Design review of a minibinder against a Bacteroidaceae anti-sigma factor antagonist

The binder covered a largely helical surface of this anti-sigma factor antagonist, where exposed hydrophobic side chains lay beside serine and basic residues. The starting design, a 94-residue minibinder, met that surface with its first two helices. All structures and binding effects described here were computed, and however reasonable they seem, none was measured.

Target sequence: MEIKIENTGDRIVVSLIGRLDTITVGELEQQVLPLLKAGTDMLFDCNGLEYISSSGLRLILLAHKKLSASEGRLALSNVAPSIKSIFDMTGFTSLLNFE

Starting binder sequence: NESEEAKEIRKEIISIFLKILIKLDDKAEETGNEEIEEIAFEAIDLIIAINEVEEEVEEGEDDEEKEEKLEKMYRKLRKLAKKLAKKIEEAINQ

Predicted structure:
Amino acid sequence: MEIKIENTGDRIVVSLIGRLDTITVGELEQQVLPLLKAGTDMLFDCNGLEYISSSGLRLILLAHKKLSASEGRLALSNVAPSIKSIFDMTGFTSLLNFE
Amino acid sequence: NESEEAKEIRKEIISIFLKILIKLDDKAEETGNEEIEEIAFEAIDLIIAINEVEEEVEEGEDDEEKEEKLEKMYRKLRKLAKKLAKKIEEAINQ
Repeated sequence: MEIKIENTGDRIVVSLIGRLDTITVGELEQQVLPLLKAGTDMLFDCNGLEYISSSGLRLILLAHKKLSASEGRLALSNVAPSIKSIFDMTGFTSLLNFE
Repeated sequence: NESEEAKEIRKEIISIFLKILIKLDDKAEETGNEEIEEIAFEAIDLIIAINEVEEEVEEGEDDEEKEEKLEKMYRKLRKLAKKLAKKIEEAINQ
């Protein structure tokens, strides 16, 4: 899995490339958790995201909750139909912000 | 045809469980919620795996081995759902 993080001044863009699963989620967590500061506007760019497991969903939920509670927000973009189906079947679609 | 309806019902039930779990997690100080979360996400992983096997059956030939595997996976899912319900009940009654 490849992770690219860009701070544009207004927004932190995290590009997810490959599989977000039990093997790879720890690296993403280590890079993302320090960035979940109050008021942060974060975008997960899912253009390269091929798969997500429940451990990946848990991390997304954690980030969503932390940013929402601190006057920030988390959004997801470029979610492929196969990944969107996982969000739909697990009920995460109604909880998350998609652009 | 009944398989399709059963899928939709299970999807709705799991979505309801997840929403309840998230609300319990929002009350961060009431329980040791890590066990409940782990069981719930284990169930979600199993549901994802079940969907993958069911898609393989749709695209390929039905075979007895895959059907037996699916039945075992659904039995495991029922056990996880019962375990989850028990843990939730214990957390509420503390």

Binder helix 1 initially lay across the target's L61, M89, T90, F92 and L95 and formed salt bridges with its K65. Helix 2 reached the target's S54, R58, I86, M89, T90 and F92. Each candidate carried binder mutations on the best design so far, called the parent sequence, and was compared with it. The parent sequence changed only where stated.

1. D45->H/E56->S lowered predicted affinity. Binder D45 had packed against target S54 and hydrogen-bonded to it, while binder E56 had no regular partner. The candidate could not be placed reliably on the target. Losing a compact hydrogen-bond acceptor at 45 was the likelier cause, although the mutations were not separated.

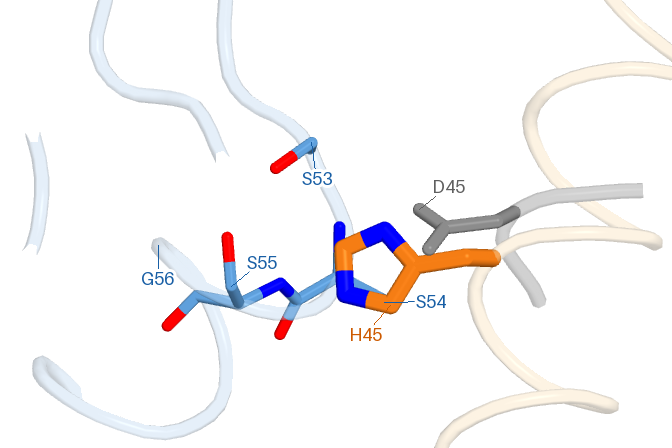
D45->H is laid onto the earlier pose beside target S53, S54 and S55, with the old side chain gray, the new one orange and target residues blue. Dashes in these pictures mark polar contacts in a single prediction; the discussion ignores those that don't recur across predictions.

2. With S15->R/I22->L/D45->G, predicted binding was reduced. In the parent sequence, S15 grazed target G91 and I22 rested on target L61, K65 and L95. No dependable binding mode emerged. Glycine removed the side chain that bonded to target S54 and may have loosened helix 2, but the other mutations could have contributed.

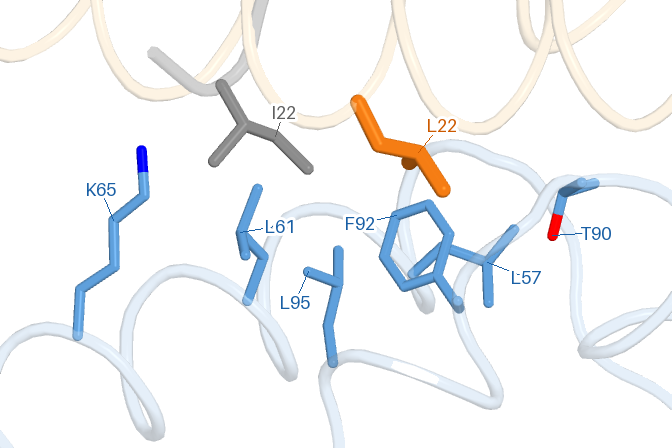
I22->L is overlaid on the earlier pose near target L61, K65, F92 and L95.

3. K11->S/F41->T/D45->R made a poorer predicted binder, whose position on the target was uncertain. Binder K11 had contacted target M89, and F41 had spanned target S54, R58 and F92. Threonine offered far less hydrophobic surface than the ring, and arginine at 45 reversed a charge near target R58; either could have hurt.

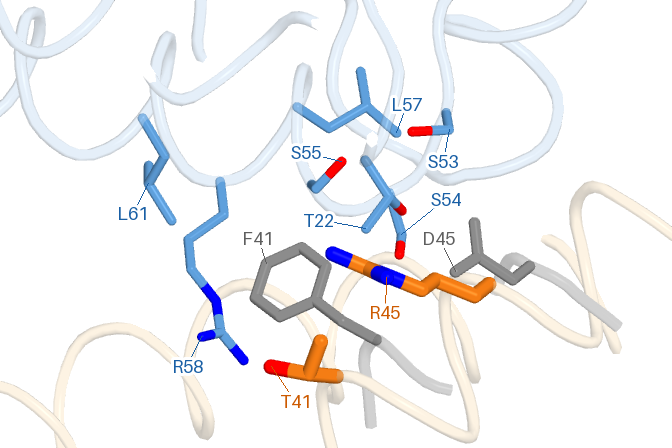
F41->T and D45->R are shown on the earlier pose with target S54, L57, R58 and L61.

4. D25->F left predicted binding essentially unchanged. The aspartate's salt bridge to target K65 gave way to phenylalanine packing against target K65 and L95, in a different pose. Nonpolar contact apparently made up for the lost charge pair.

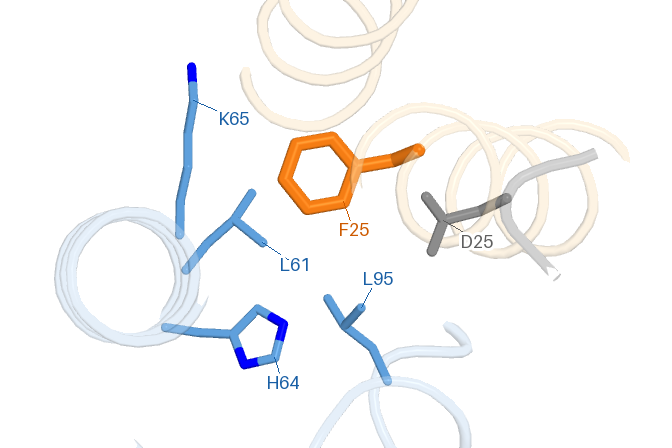
D25->F appears near target H64, K65 and L95, with the old binder laid onto the new pose.

5. Predicted affinity was lower for L18->M/I48->A. Binder L18 had sat against target T90 and F92, and I48 against target I86. No trustworthy pose was found. A more flexible side chain at 18 and a much smaller one at 48 plausibly filled this patch less well.

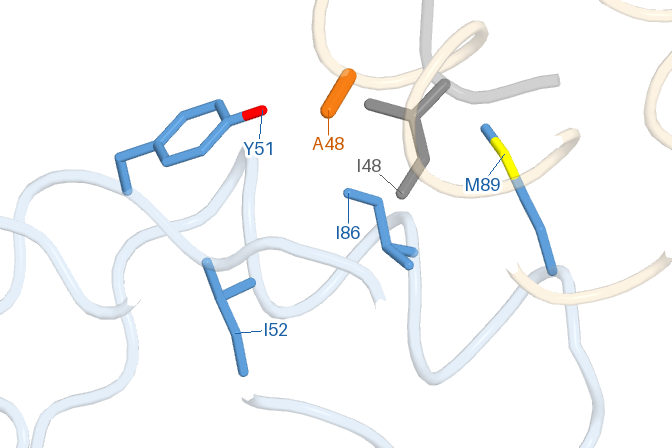
I48->A is shown with target Y51, I52, I86 and M89.

6. I44->L made no real difference to predicted binding. Leucine kept the contact with target T90 but not S54, and binder F41 lost touch with target F92. The position seemed to tolerate either aliphatic shape.

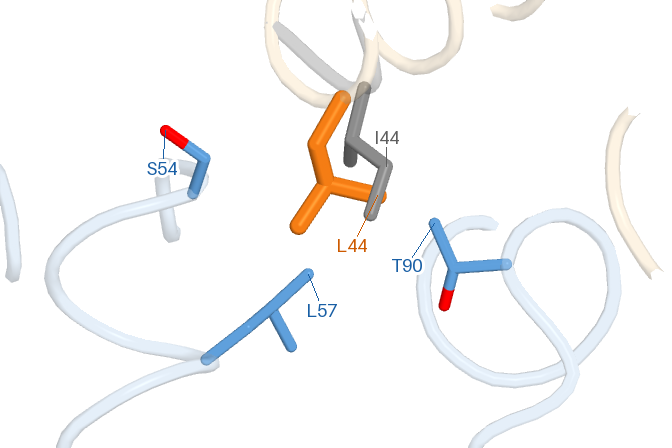
I44->L is shown beside target S54, L57 and T90.

7. L18->W/D45->N/I48->A reduced predicted binding, leaving no credible pose. The candidate put a bulky ring where leucine had met target T90 and F92, removed the charge beside target S54, and shortened the side chain facing target I86. Asparagine can still hydrogen-bond, but this combination could not show whether it would substitute for aspartate.

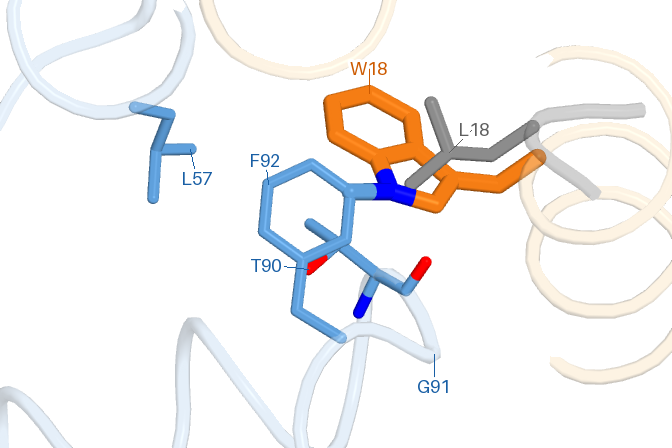
L18->W is shown among target L57, T90, G91 and F92.

8. For K19->E/D26->S/E37->F, predicted affinity was about the same. Binder position 19 lost a faint contact with target S94, and S26 only brushed target K65 where aspartate had formed a salt bridge. F37 lay against target R58, replacing a backbone hydrogen bond. Binder E34 gained a salt bridge to that arginine, while I44 lost target T90. Gains and losses may have cancelled.

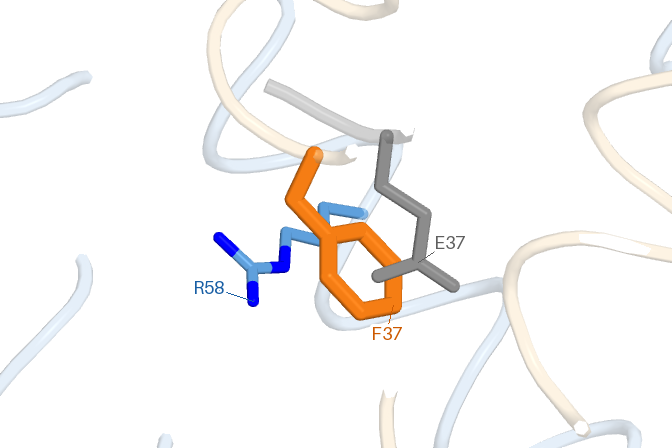
E37->F is shown next to target R58.

9. I16->L/I47->R/G60->N improved predicted binding and became the parent sequence. Binder positions 16 and 60 had no lasting target contact before or after. R47 packed against target M89 as isoleucine had, presumably through its aliphatic stem. The pose shifted, separating binder L18 from target F92 and binder I22 from target L61 and L95. These contacts did not explain the gain.

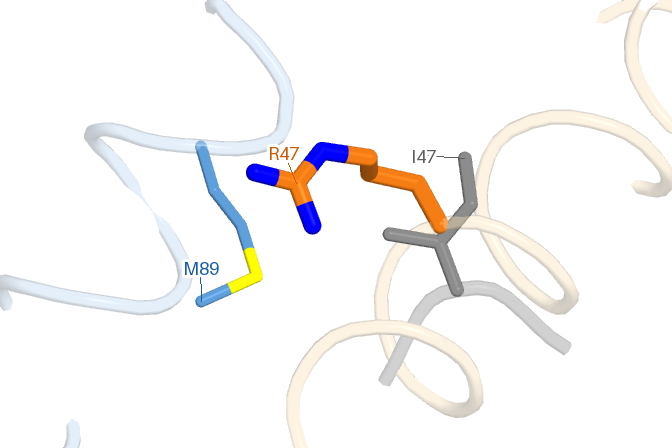
I47->R is shown next to target M89.

10. E38->F/N51->I gave a far poorer predicted binder. In the parent sequence, E38 formed a salt bridge with target R58 and N51 rested on target M89. With both polar residues made hydrophobic, the model found no convincing placement. The lost charge pair and a poor fit beside the methionine were both possible causes.

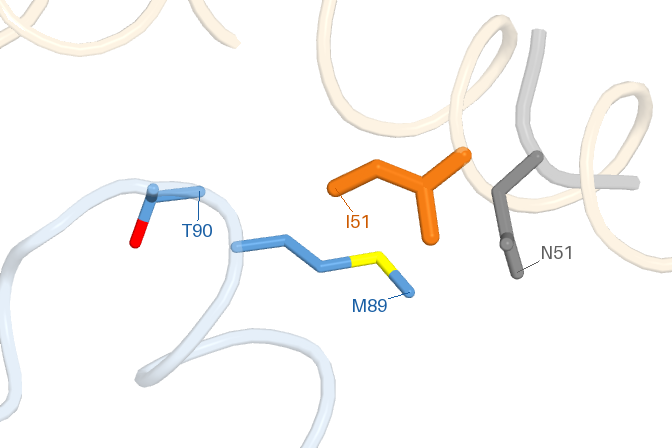
N51->I is shown with target M89 and T90.

11. Predicted binding was reduced by R47->K. Lysine kept both the positive charge and the contact with target M89, so charge alone did not account for the preference. Arginine's broad, flat guanidinium group may have covered the methionine better.

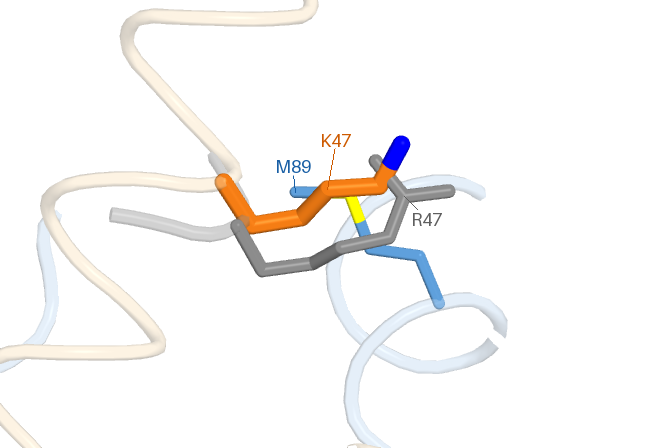
R47->K is shown beside target M89.

12. E30->D/N51->D made predicted affinity much lower, and the pose became unreliable. Binder E30, in a loop, had no persistent target contact, which cast suspicion on position 51. A charge against hydrophobic target M89 could be costly. Since the isoleucine candidate also fared badly, a small, neutral polar group may suit this spot, though neither substitution was tested alone.

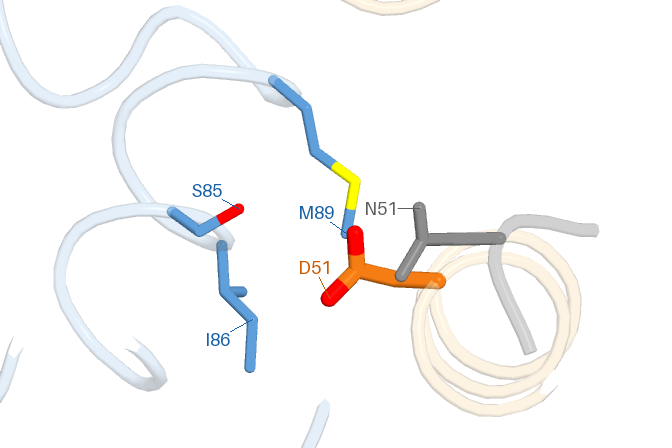
N51->D is shown near target S85, I86 and M89.

13. L18->H/D25->M was a poorer predicted binder and could not be positioned with confidence. Binder L18 had only skimmed target M89 and T90, while D25 paired with target K65. Phenylalanine had earlier replaced that salt bridge without penalty, so a polar histidine facing the hydrophobic patch was a plausible, unconfirmed cause.

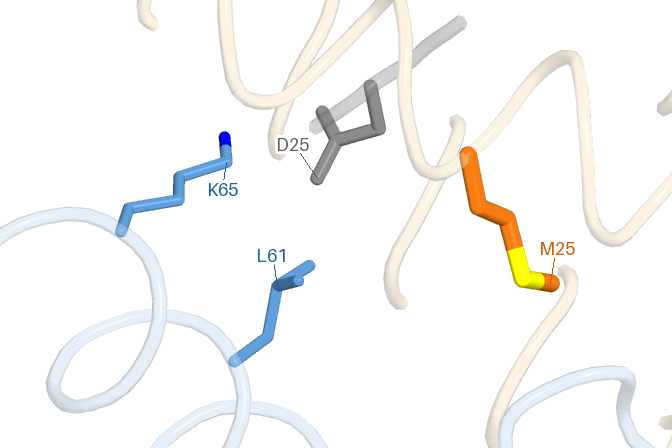
D25->M is overlaid on the earlier pose near target L61 and K65.

14. Predicted affinity was higher with A28->P, which was carried into the parent sequence. This loop position touched target K65 only lightly, before and after. The gains lay along binder helix 1: I14 met target M89, L18 met target S94, and L24 made a backbone hydrogen bond with target K65. Proline restricts the backbone and may have reseated the helix from its end.

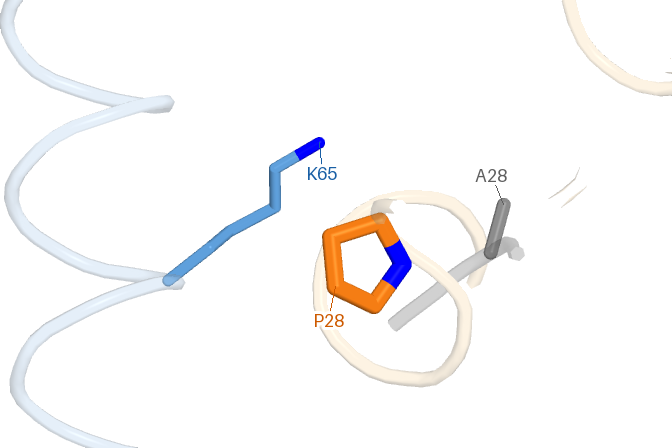
A28->P appears near target K65, with the old binder laid onto the new pose.

15. I22->K/D25->V greatly improved predicted binding and became the parent sequence. Binder I22 had by then no stable target contact, and K22 just reached target L95. At 25, aspartate had packed against target K65 and L95, whereas valine packed against target H64. Binder L24 lost its hydrogen bond to target K65, and I48 lost contact with target S53. A compact nonpolar residue may have fitted at 25 better than aspartate or the larger replacements, but lysine could share the credit.

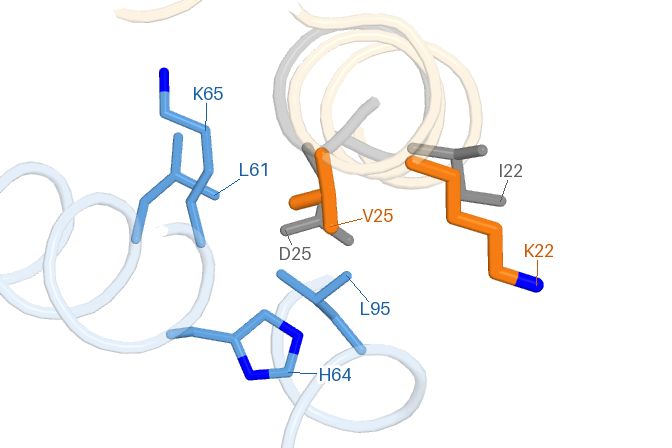
I22->K and D25->V are shown with target L61, H64, K65 and L95.

16. I14->K left predicted affinity about level. Packing against target M89 was exchanged for a hydrogen bond to the backbone of target D88. Binder L18 moved from target S94 to G91, and I48 lost target S54. This edge position appeared to accept either kind of interaction.

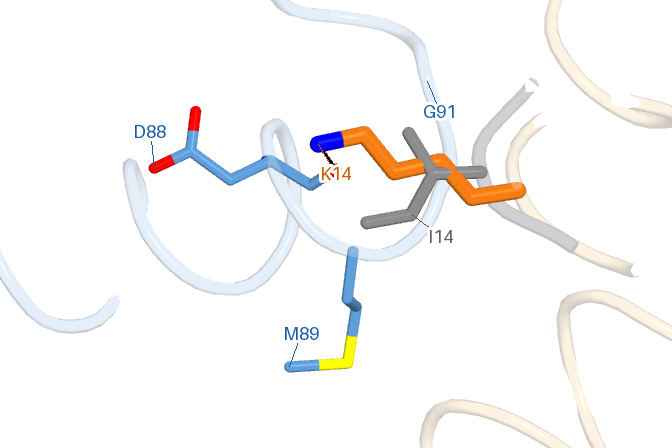
I14->K is shown near target D88, M89 and G91.

17. With I14->K/F17->L, predicted binding was effectively unchanged. Binder K14 hydrogen-bonded to the backbone of target D88 and also packed against that residue, and L18 gained target G91. L17 retained phenylalanine's contact with target T90. Comparison with the preceding candidate suggested that an aromatic ring was unnecessary at 17.

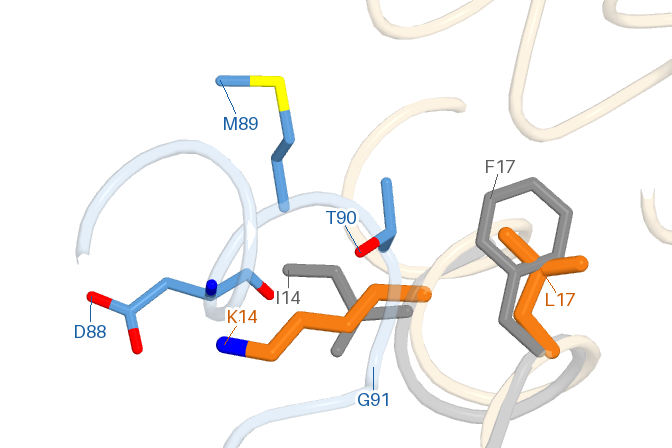
I14->K and F17->L are shown with target D88, M89, T90 and G91.

Candidate 15 was the best overall, a far better predicted binder than the start, with a confidently modelled interface. It carried I16->L/I22->K/D25->V/A28->P/I47->R/G60->N.

Final binder sequence: NESEEAKEIRKEIISLFLKILKKLVDKPEETGNEEIEEIAFEAIDLRIAINEVEEEVEENEDDEEKEEKLEKMYRKLRKLAKKLAKKIEEAINQ

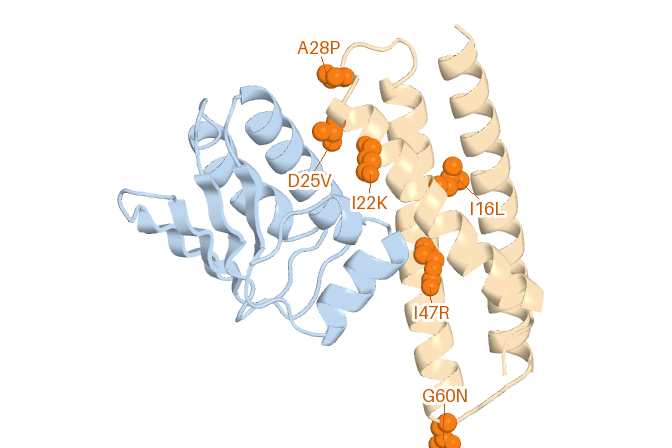
The whole final complex is shown with the target pale blue, the binder pale orange and side chains that differ from the start as orange spheres.

The predictions favored a hydrophobic center. Binder F41 spanned target S54, L57, R58, L61 and F92, and binder L21 met target L61, F92 and L95. Binder I44 and I48 covered target S54 and T90, with I48 also reaching I86. On helix 1, they favored leucine at 18 and the K22/V25 pair, with valine against target H64, followed by proline at loop position 28. Binder positions 14, 17 and 44 each tolerated an alternative.

Around that center, the preferred binder had D45 hydrogen-bonded to target S54, E37 and E38 paired with target R58, and E52 hydrogen-bonded to target Y51. Against target M89, the predictions favored arginine over lysine at 47 and neutral asparagine at 51. Salt bridges to target K65 appeared dispensable. The changes to avoid were replacing binder L18, E38, D45 or N51 and shrinking F41 or I48, although each of those warnings came from candidates with several mutations.